The target was FliW, a flagellar assembly factor from Jatrophihabitans, and the sequence used may cover just one domain of the protein. The site was a mixed surface of loops and short helical stretches, with hydrophobic side chains lying among acidic ones. The binder was a 114-residue nanobody, numbered sequentially along its chain rather than by an antibody scheme.

Target sequence: MTTSVLSEPTTASTVRLVEPLPGFDDELDFTLIPIDPDGVLLAMRSMRNPGLRFVLTPAECFFEGYRPALGDAVATALGAASEADLRVLLVLTIAGDLTDATVNLRAPVIMARGGSAALQVVLDDETLSMHQPLLPTVAPH

Starting nanobody: QVQLVESGGGLVQAGGSLRLSCAASGSTVSDYFTGWYRQAPGKQRELVAAIFSSGRTIYADSVKGRFTLSRDNAKNTVYLQMNSLKPEDTAVYYCNVYEGRSYWGQGTQVTVSS

Computed backbone of the complex, before any changes:
């Protein structure tokens, strides 16, 4: 049996941040690769520094009612026709497994559907948690 | 076009059981992240239970041990078995399939009386 040449998965997409993430001033170019086949978890990995990796989730998978006010300026910066063409992704912090994960609702990563431009938007609403549990929990004492 | 039809809701006494069904067409539920959400009056819709295409299930803490999500791939149907029901489980329950975006059913009412 002849072994074919192995190739990188072709489902990876490129992401170019309009502005660097806070604390990562030299990092603009990333790959975005599904971690799971369903596309619920995504790895955003630096092209320059492969050890730099963020885990994202589409907000609609876990937080249906999350509707951040992004405005036309964000859509324009990303080359999108309207806010309806924007994809809202949340940065996960996983401390053990998915059931213990939290997301930052105050700083979503916004991406134009069908495009490669992305922007992390820091929201002014202080009622939004930066450590929102991914799954509904019983409130701690 | 993806269509989801929930059934099995109703009125039940606390401690009772119900089994919800979500019949899908236009999508294959075993290929996608599929789940149940609920919305109580005046509250946001929240995830109750979900199943990945791999078969891995996740549950909200408030329902762990009482609710069981399953699927029947031959019937293209997802189930939520709800046991030991409490008045705080009262809500409209919605089925969801994530296929590039979320698709929703119209919901089924569950009312738990004490």
């Amino acid at each position: 049996m002849t072994t074919s040449v192995l190739s990188e998965p072709t489902t990876a997409s490129t992401v170019r941040l309009v502005e660097p993430l806070p604390g990562f001033d030299d990092e603009l170019d990333f790959t975005l690769i599904p971690i799971d086949p369903d596309g619920v978890l995504l790895a955003m990995r630096s092209m320059r520094n492969p050890g730099l990796r963020f885990v994202l989730t589409p907000a609609e998978c876990f937080f249906e009612g999350y509707r951040p006010a992004l405005g036309d300026a964000v859509a324009t910066a990303l080359g999108a026709a309207s806010e309806a063409d924007l994809r809202v992704l949340l940065v996960l912090t996983i401390a053990g497994d998915l059931t213990d994960a939290t997301v930052n609702l105050r700083a979503p990563v916004i991406m134009a559907r069908g495009g490669s431009a992305a922007l992390q938007v820091v929201l002014d609403d202080e009622t939004l948690s930066m450590h929102q549990p991914l799954l509904p929990t019983v409130a701690p004492h | 076009q993806v269509q989801l039809v929930e059934s099995g809701g109703g009125l039940v006494q606390a401690g009772g059981s119900l089994r919800l069904s979500c019949a899908a067409s236009g999508s294959t539920v075993s290929d996608y992240f599929t789940g149940w959400y609920r919305q109580a009056p005046g509250k946001q819709r929240e995830l109750v239970a979900a199943i990945f295409s791999s078969g891995r299930t996740i549950y909200a803490d408030s329902v762990k041990g009482r609710f069981t999500l399953s699927r029947d791939n031959a019937k293209n149907t997802v189930y939520l078995q709800m046991n030991s029901l409490k008045p705080e489980d009262t809500a409209v329950y919605y089925c969801n399939v994530y296929e590039g975006r979320s698709y929703w059913g119209q919901g089924t009412q569950v009312t738990v009386s004490s």

Every structure and every effect on binding described here was computed, and none was measured.

In the starting model, the nanobody's Phe33, Leu47, Phe52 and Ile58 covered a patch formed by the target's Val40, Phe62, Leu98 and Leu135. Ser53 in CDR2 hydrogen-bonded to the target's Asp38, while CDR3 lay against target residues Pro58, Glu60 and Cys61. Each round mutated the incumbent, the best design up to that point, and was judged against it.

## Round 1: Tyr32→Asn and Ser102→Ile

Tyr32→Asn in CDR1 and Ser102→Ile in CDR3 together gave a predicted gain, and the pair became the incumbent. Position 32 only grazed the target's Asp38, before and after. Ile102 kept the backbone hydrogen bond that serine had made to the target's Glu60 and added packing against that residue, while framework Leu47 picked up the target's Pro136. The extra packing was a plausible source of the gain, but neither mutation was tested alone.

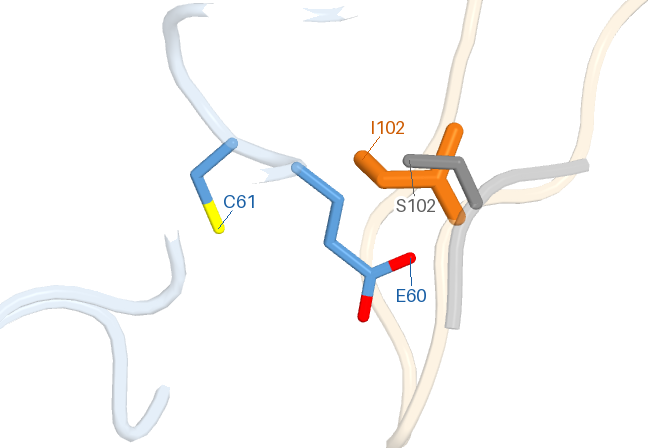
Ser102→Ile beside the target's Glu60 and Cys61, with the old side chain gray, the new one orange and target residues blue. These views use one predicted model apiece and draw its polar contacts as dashes; the description keeps to bonds found in a majority of the models.

## Round 2: Arg56→Lys

Arg56→Lys in CDR2 was predicted to be harmless but no improvement, so arginine stayed. Arg56 had rested against the target's Leu98, whereas lysine made no lasting contact. That packing therefore seemed to contribute little.

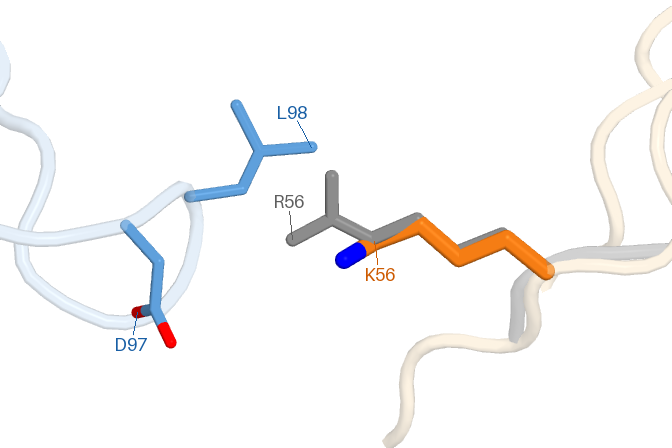
Arg56→Lys, shown with the target's Asp97 and Leu98.

## Round 3: Arg56→Gly and Ile102→Gly

With Arg56→Gly and Ile102→Gly, predicted affinity decreased sharply. The variant could not be placed reliably on the target. Glycine removed the side chains that had touched the target's Leu98 and Glu60, and it may also have loosened both loops. Round 2 made the lost Leu98 contact an unlikely explanation, but the two mutations could not be separated.

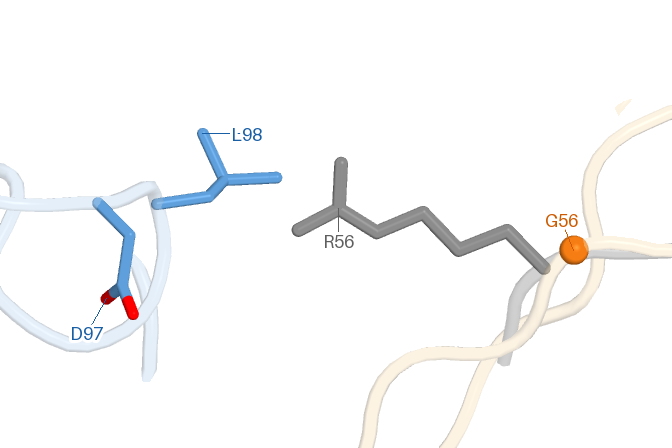
Arg56→Gly near target residues Asp97 and Leu98.

## Round 4: Asn32→Lys

Asn32→Lys brought a large predicted loss. Lysine, like asparagine, only brushed the target's Asp38, so the contacts did not explain the result. Placing a positive charge near an acidic residue did not produce a salt bridge here.

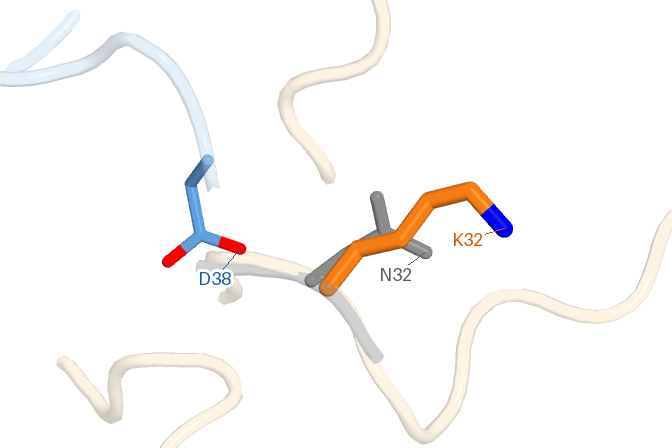
Asn32→Lys next to the target's Asp38.

## Round 5: Phe33→Asn

Phe33→Asn in CDR1 was predicted to be very harmful. The phenyl ring had spanned the target's Asp38, Val40 and Phe62, and with asparagine no dependable binding mode emerged. A small polar amide was probably a poor substitute for a broad nonpolar face against valine and phenylalanine.

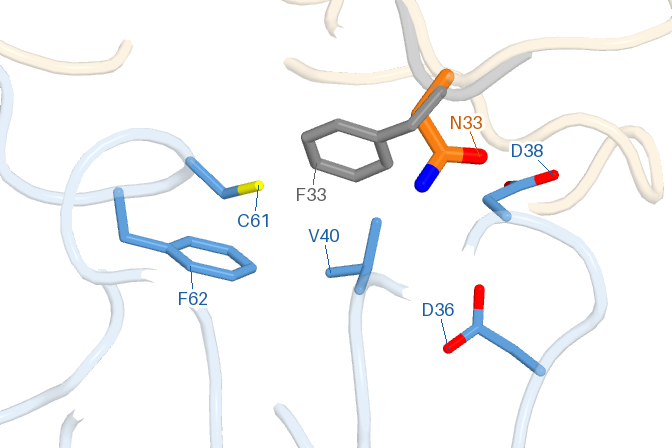
Phe33→Asn overlaid on the earlier pose, with the target's Asp38, Val40 and Phe62.

## Round 6: Phe33→Lys and Phe52→Glu

Combining Phe33→Lys with Phe52→Glu in CDR2 led to a steep predicted loss and left the binder's position uncertain. In the incumbent, Phe52 lay against the target's Asp36, Val40 and Leu98, sharing Val40 with Phe33. Burying charges on this patch would be expected to cost their hydration, and glutamate might also have been repelled by Asp36. Either mutation could have been responsible.

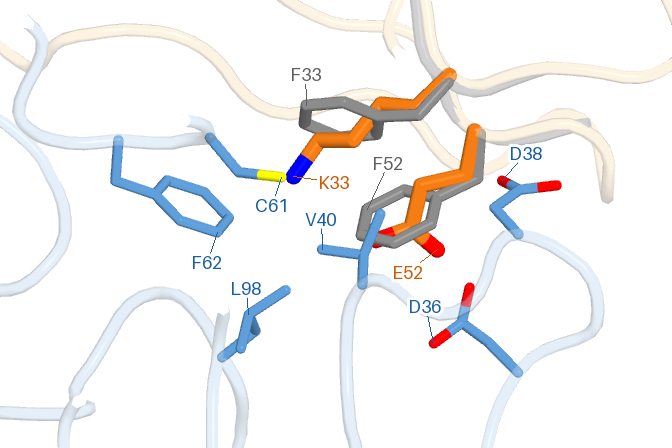
Phe33→Lys and Phe52→Glu superimposed on the earlier pose, among target residues Asp36, Asp38, Val40, Phe62 and Leu98.

## Round 7: Ser53→Tyr

Predicted affinity decreased greatly with Ser53→Tyr. Serine had hydrogen-bonded to the target's Asp38 through both its backbone and its side chain, and the tyrosine variant had no convincing placement. Tyrosine also has a hydroxyl, but holds it much farther from the backbone, so it probably could not reproduce this close fit.

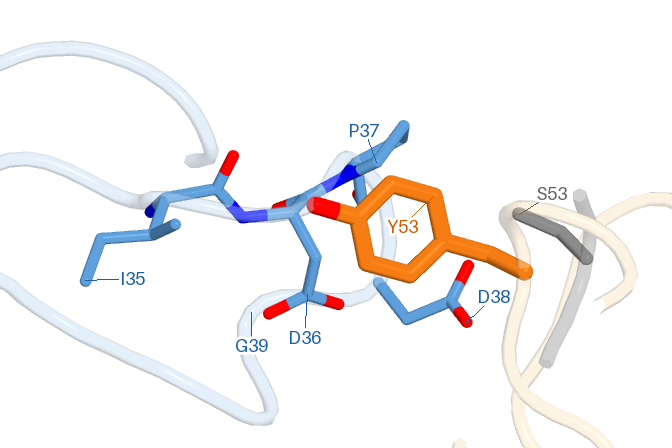
Ser53→Tyr laid onto the earlier pose, beside the target's Asp36, Pro37 and Asp38.

## Round 8: Phe33→Lys and Ser53→Gly

The pair Phe33→Lys and Ser53→Gly was predicted to be strongly harmful, with no trustworthy model of the complex. It removed both the ring over the target's Val40 and Phe62 and the hydroxyl that bonded to Asp38. Since replacing Phe33 had been costly by itself in round 5, this said little about glycine at 53.

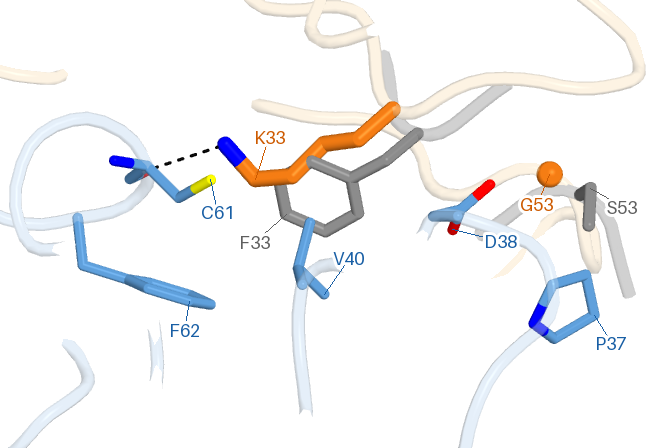
Phe33→Lys and Ser53→Gly with the target's Asp38, Val40 and Phe62.

## Round 9: Phe52→Ile and Ile102→Gln

A large predicted loss followed Phe52→Ile and Ile102→Gln, and the binding geometry was unresolved. Isoleucine kept position 52 hydrophobic but gave up the ring that had reached the target's Asp36, Val40 and Leu98. Glutamine put a flexible polar group where Ile102 had packed against the target's Glu60. This round alone could not apportion the effect.

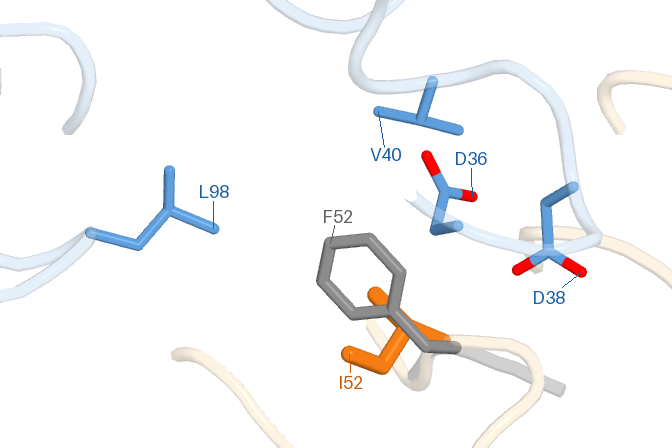
Phe52→Ile overlaid on the earlier pose, near the target's Asp36, Val40 and Leu98.

## Round 10: Ile102→Arg

Ile102→Arg decreased predicted affinity substantially. Arginine might look like a natural partner for the target's Glu60, but no salt bridge formed. It instead packed against the target's Cys61 and hydrogen-bonded to that residue's backbone, while both the packing and the backbone hydrogen bond to Glu60 disappeared. The new contacts apparently did not make up for the old ones.

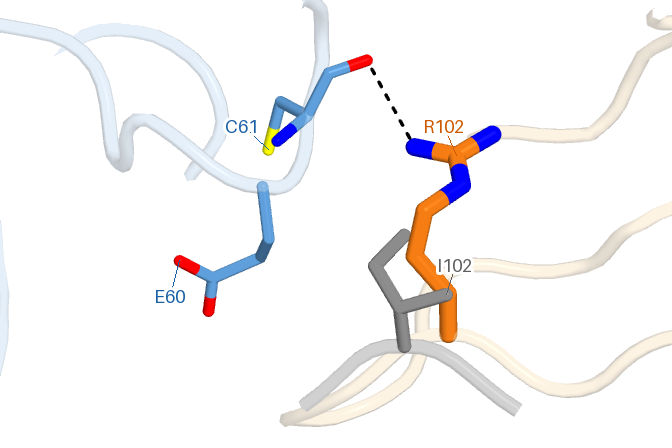
Ile102→Arg alongside the target's Glu60 and Cys61.

## Round 11: Ser53→Leu

Ser53→Leu was predicted to be highly harmful and yielded no reliable complex. Leucine's side chain cannot donate a hydrogen bond to the target's Asp38, and it adds nonpolar bulk beside the carboxylate. Together with round 7, this suggested that the position needed a small hydrogen-bond donor.

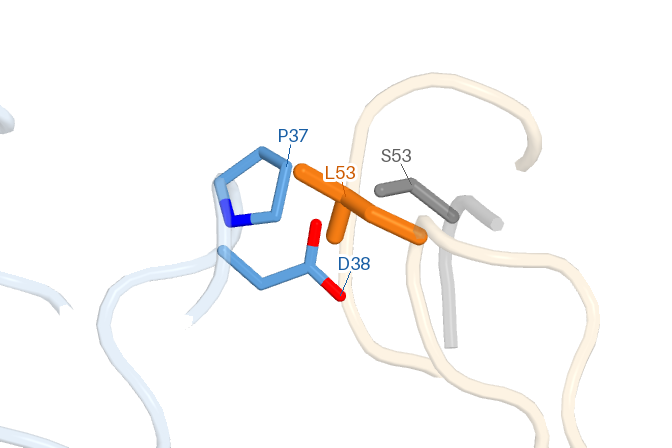
Ser53→Leu placed on the earlier pose, with target residues Pro37 and Asp38.

## Round 12: Phe52→Ile

Phe52→Ile on its own caused a large predicted loss, again without a settled binding mode. It was thus sufficient for a drop like that of round 9, leaving the effect of Gln102 unknown. Hydrophobicity alone did not seem to be enough, and spanning the target's Asp36, Val40 and Leu98 probably took the reach and flat shape of the ring.

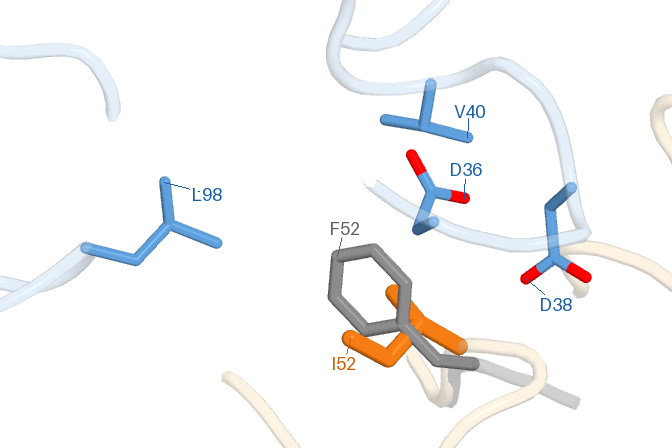
Phe52→Ile superimposed on the earlier pose, facing the target's Asp36, Val40 and Leu98.

## Round 13: Ile58→Leu

With Ile58→Leu in CDR2, predicted affinity increased, and this design became the incumbent. Leucine kept isoleucine's contacts with the target's Phe62 and Leu135 and also reached Leu98. The two side chains have the same atoms, but leucine branches one carbon farther from the backbone, which probably let it fill this hydrophobic patch more completely.

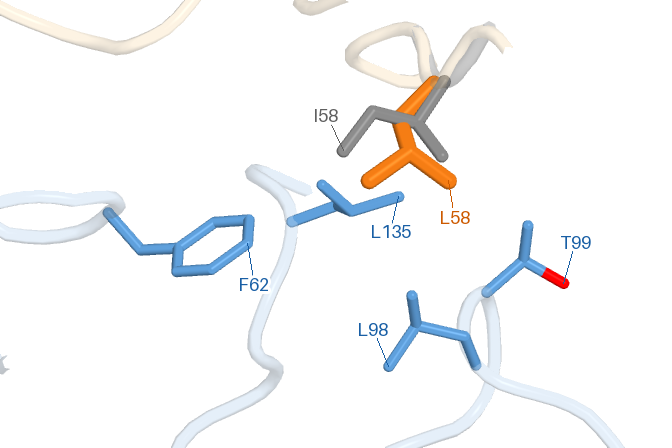
Ile58→Leu among the target's Phe62, Leu98 and Leu135.

## Round 14: Leu58→Ile and Ile102→Leu

Leu58→Ile with Ile102→Leu produced a large predicted loss. Going back to isoleucine at 58 gave up the target's Leu98 while keeping Phe62 and Leu135, which mirrored round 13. Leu102 retained both the backbone hydrogen bond and the packing with the target's Glu60. It may have added to the loss, but its contacts offered no reason why.

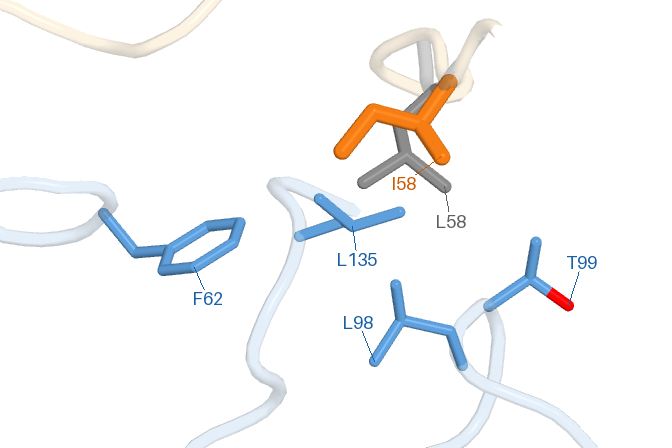
Leu58→Ile with target residues Phe62, Leu98 and Leu135.

## Round 15: Asn32→Lys and Phe52→Val

Asn32→Lys and Phe52→Val were together predicted to be very harmful, and the nanobody sat differently on the target. Val52 kept the target's Val40 but traded Asp36 and Leu98 for Cys61 and Phe62, while Lys32 had no stable contact. Lys32 and a smaller residue at 52 had each caused a predicted loss before, so both may have contributed.

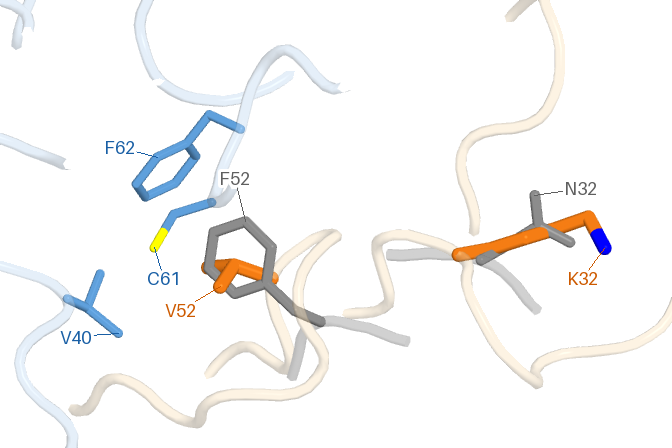
Phe52→Val and Asn32→Lys, with the old binder laid onto the new pose near the target's Val40, Cys61 and Phe62.

## Round 16: Phe33→Ile and Arg56→Phe

Predicted affinity decreased steeply with Phe33→Ile and Arg56→Phe, and no credible placement was found. In the Leu58 incumbent, Phe33 touched the target's Cys61 as well as Asp38, Val40 and Phe62, and Arg56 formed a salt bridge with the target's Asp97. Isoleucine offered less surface and phenylalanine could not pair with a charge, but their individual costs remained unknown.

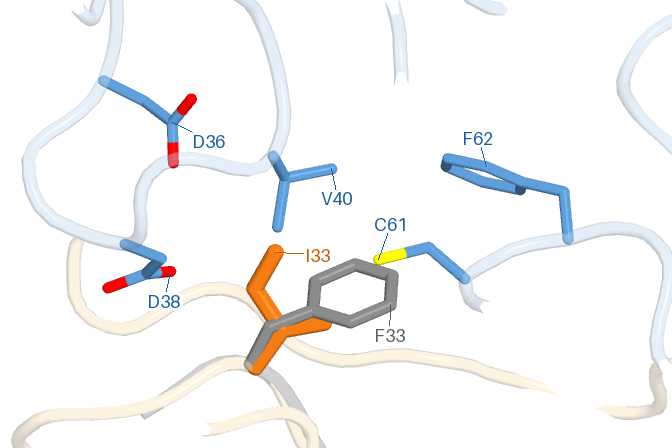
Phe33→Ile overlaid on the earlier pose, with the target's Asp38, Val40, Cys61 and Phe62.

## Round 17: Asn32→Tyr and Phe52→His

Asn32→Tyr and Phe52→His gave a heavy predicted loss and an uncertain complex. Tyrosine restored the starting residue at a position that only skimmed the target's Asp38. Histidine kept a ring at 52, though a smaller and more polar one that probably suited the target's Val40 and Leu98 less well. The pairing prevented a firm verdict on histidine.

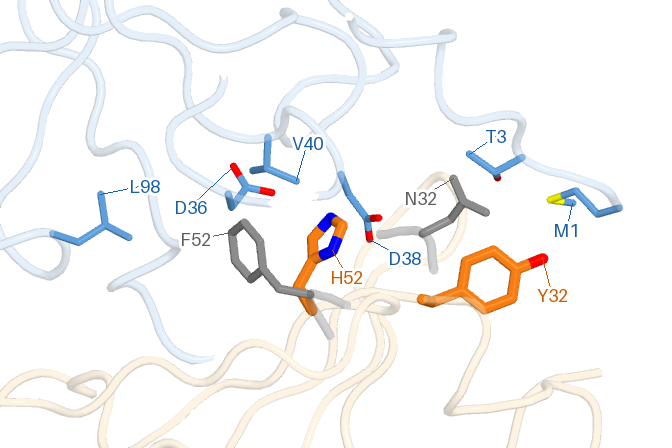
Phe52→His and Asn32→Tyr, shown with the target's Asp36, Asp38, Val40 and Leu98.

## Round 18: Ser53→Tyr

Ser53→Tyr, now on the Leu58 background, was again predicted to be strongly harmful. Serine's hydrogen bonds to the target's Asp38 were present in this incumbent too, and the variant could not be positioned with confidence. Better packing at 58 apparently did not compensate for disturbing them.

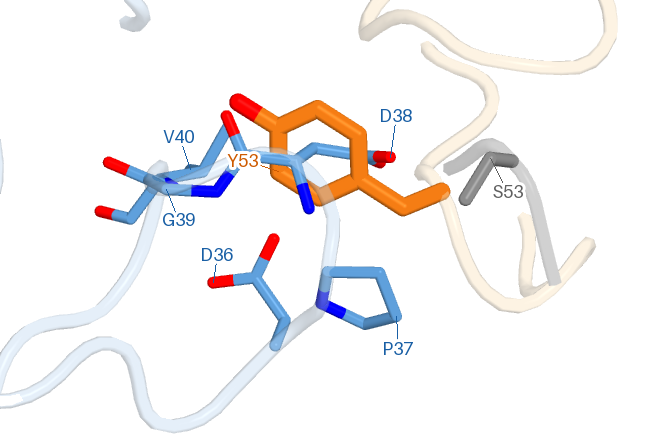
Ser53→Tyr laid onto the earlier pose, by the target's loop from Asp36 to Val40.

## The resulting design

The best design was the one from round 13, carrying Tyr32→Asn, Ser102→Ile and Ile58→Leu. It represented a large predicted gain over the start, although its modelled interface was only moderately confident.

Final nanobody: QVQLVESGGGLVQAGGSLRLSCAASGSTVSDNFTGWYRQAPGKQRELVAAIFSSGRTLYADSVKGRFTLSRDNAKNTVYLQMNSLKPEDTAVYYCNVYEGRIYWGQGTQVTVSS

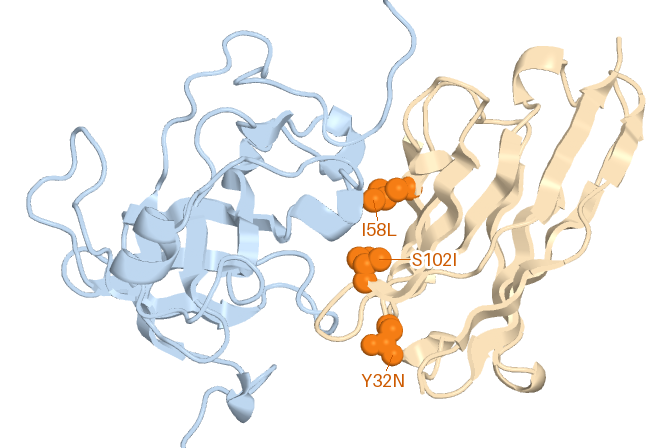
The whole final complex, with the target pale blue, the binder pale orange and the side chains that differ from the start as orange spheres.

## What this target wanted from a binder

The predictions favored close hydrophobic coverage of the target's Val40, Phe62, Leu98 and Leu135. That meant phenylalanine at binder positions 33 and 52, and leucine rather than isoleucine at 58. At the edges, they favored a small serine at 53 to hydrogen-bond with the target's Asp38, and isoleucine at 102, with its backbone bonded to the target's Glu60 and its side chain packed against it.

Asparagine was retained at 32, though its own contribution was never isolated. Arginine at 56 paired with the target's Asp97 in the final model, and lysine had been tolerated there on an earlier background. The binder's Tyr37, Arg45, Leu47, Ala60, Asp61, Tyr98 and Trp104 also contacted the target but were never varied. Neither was Arg101, which sat close to the like charge of the target's Arg113.

The predictions argued against shrinking either phenylalanine or making it polar, and against bulk at 53. They also argued against adding positive charge merely because an acidic residue was nearby, since Lys32 and Arg102 each formed no salt bridge and each brought a large predicted loss.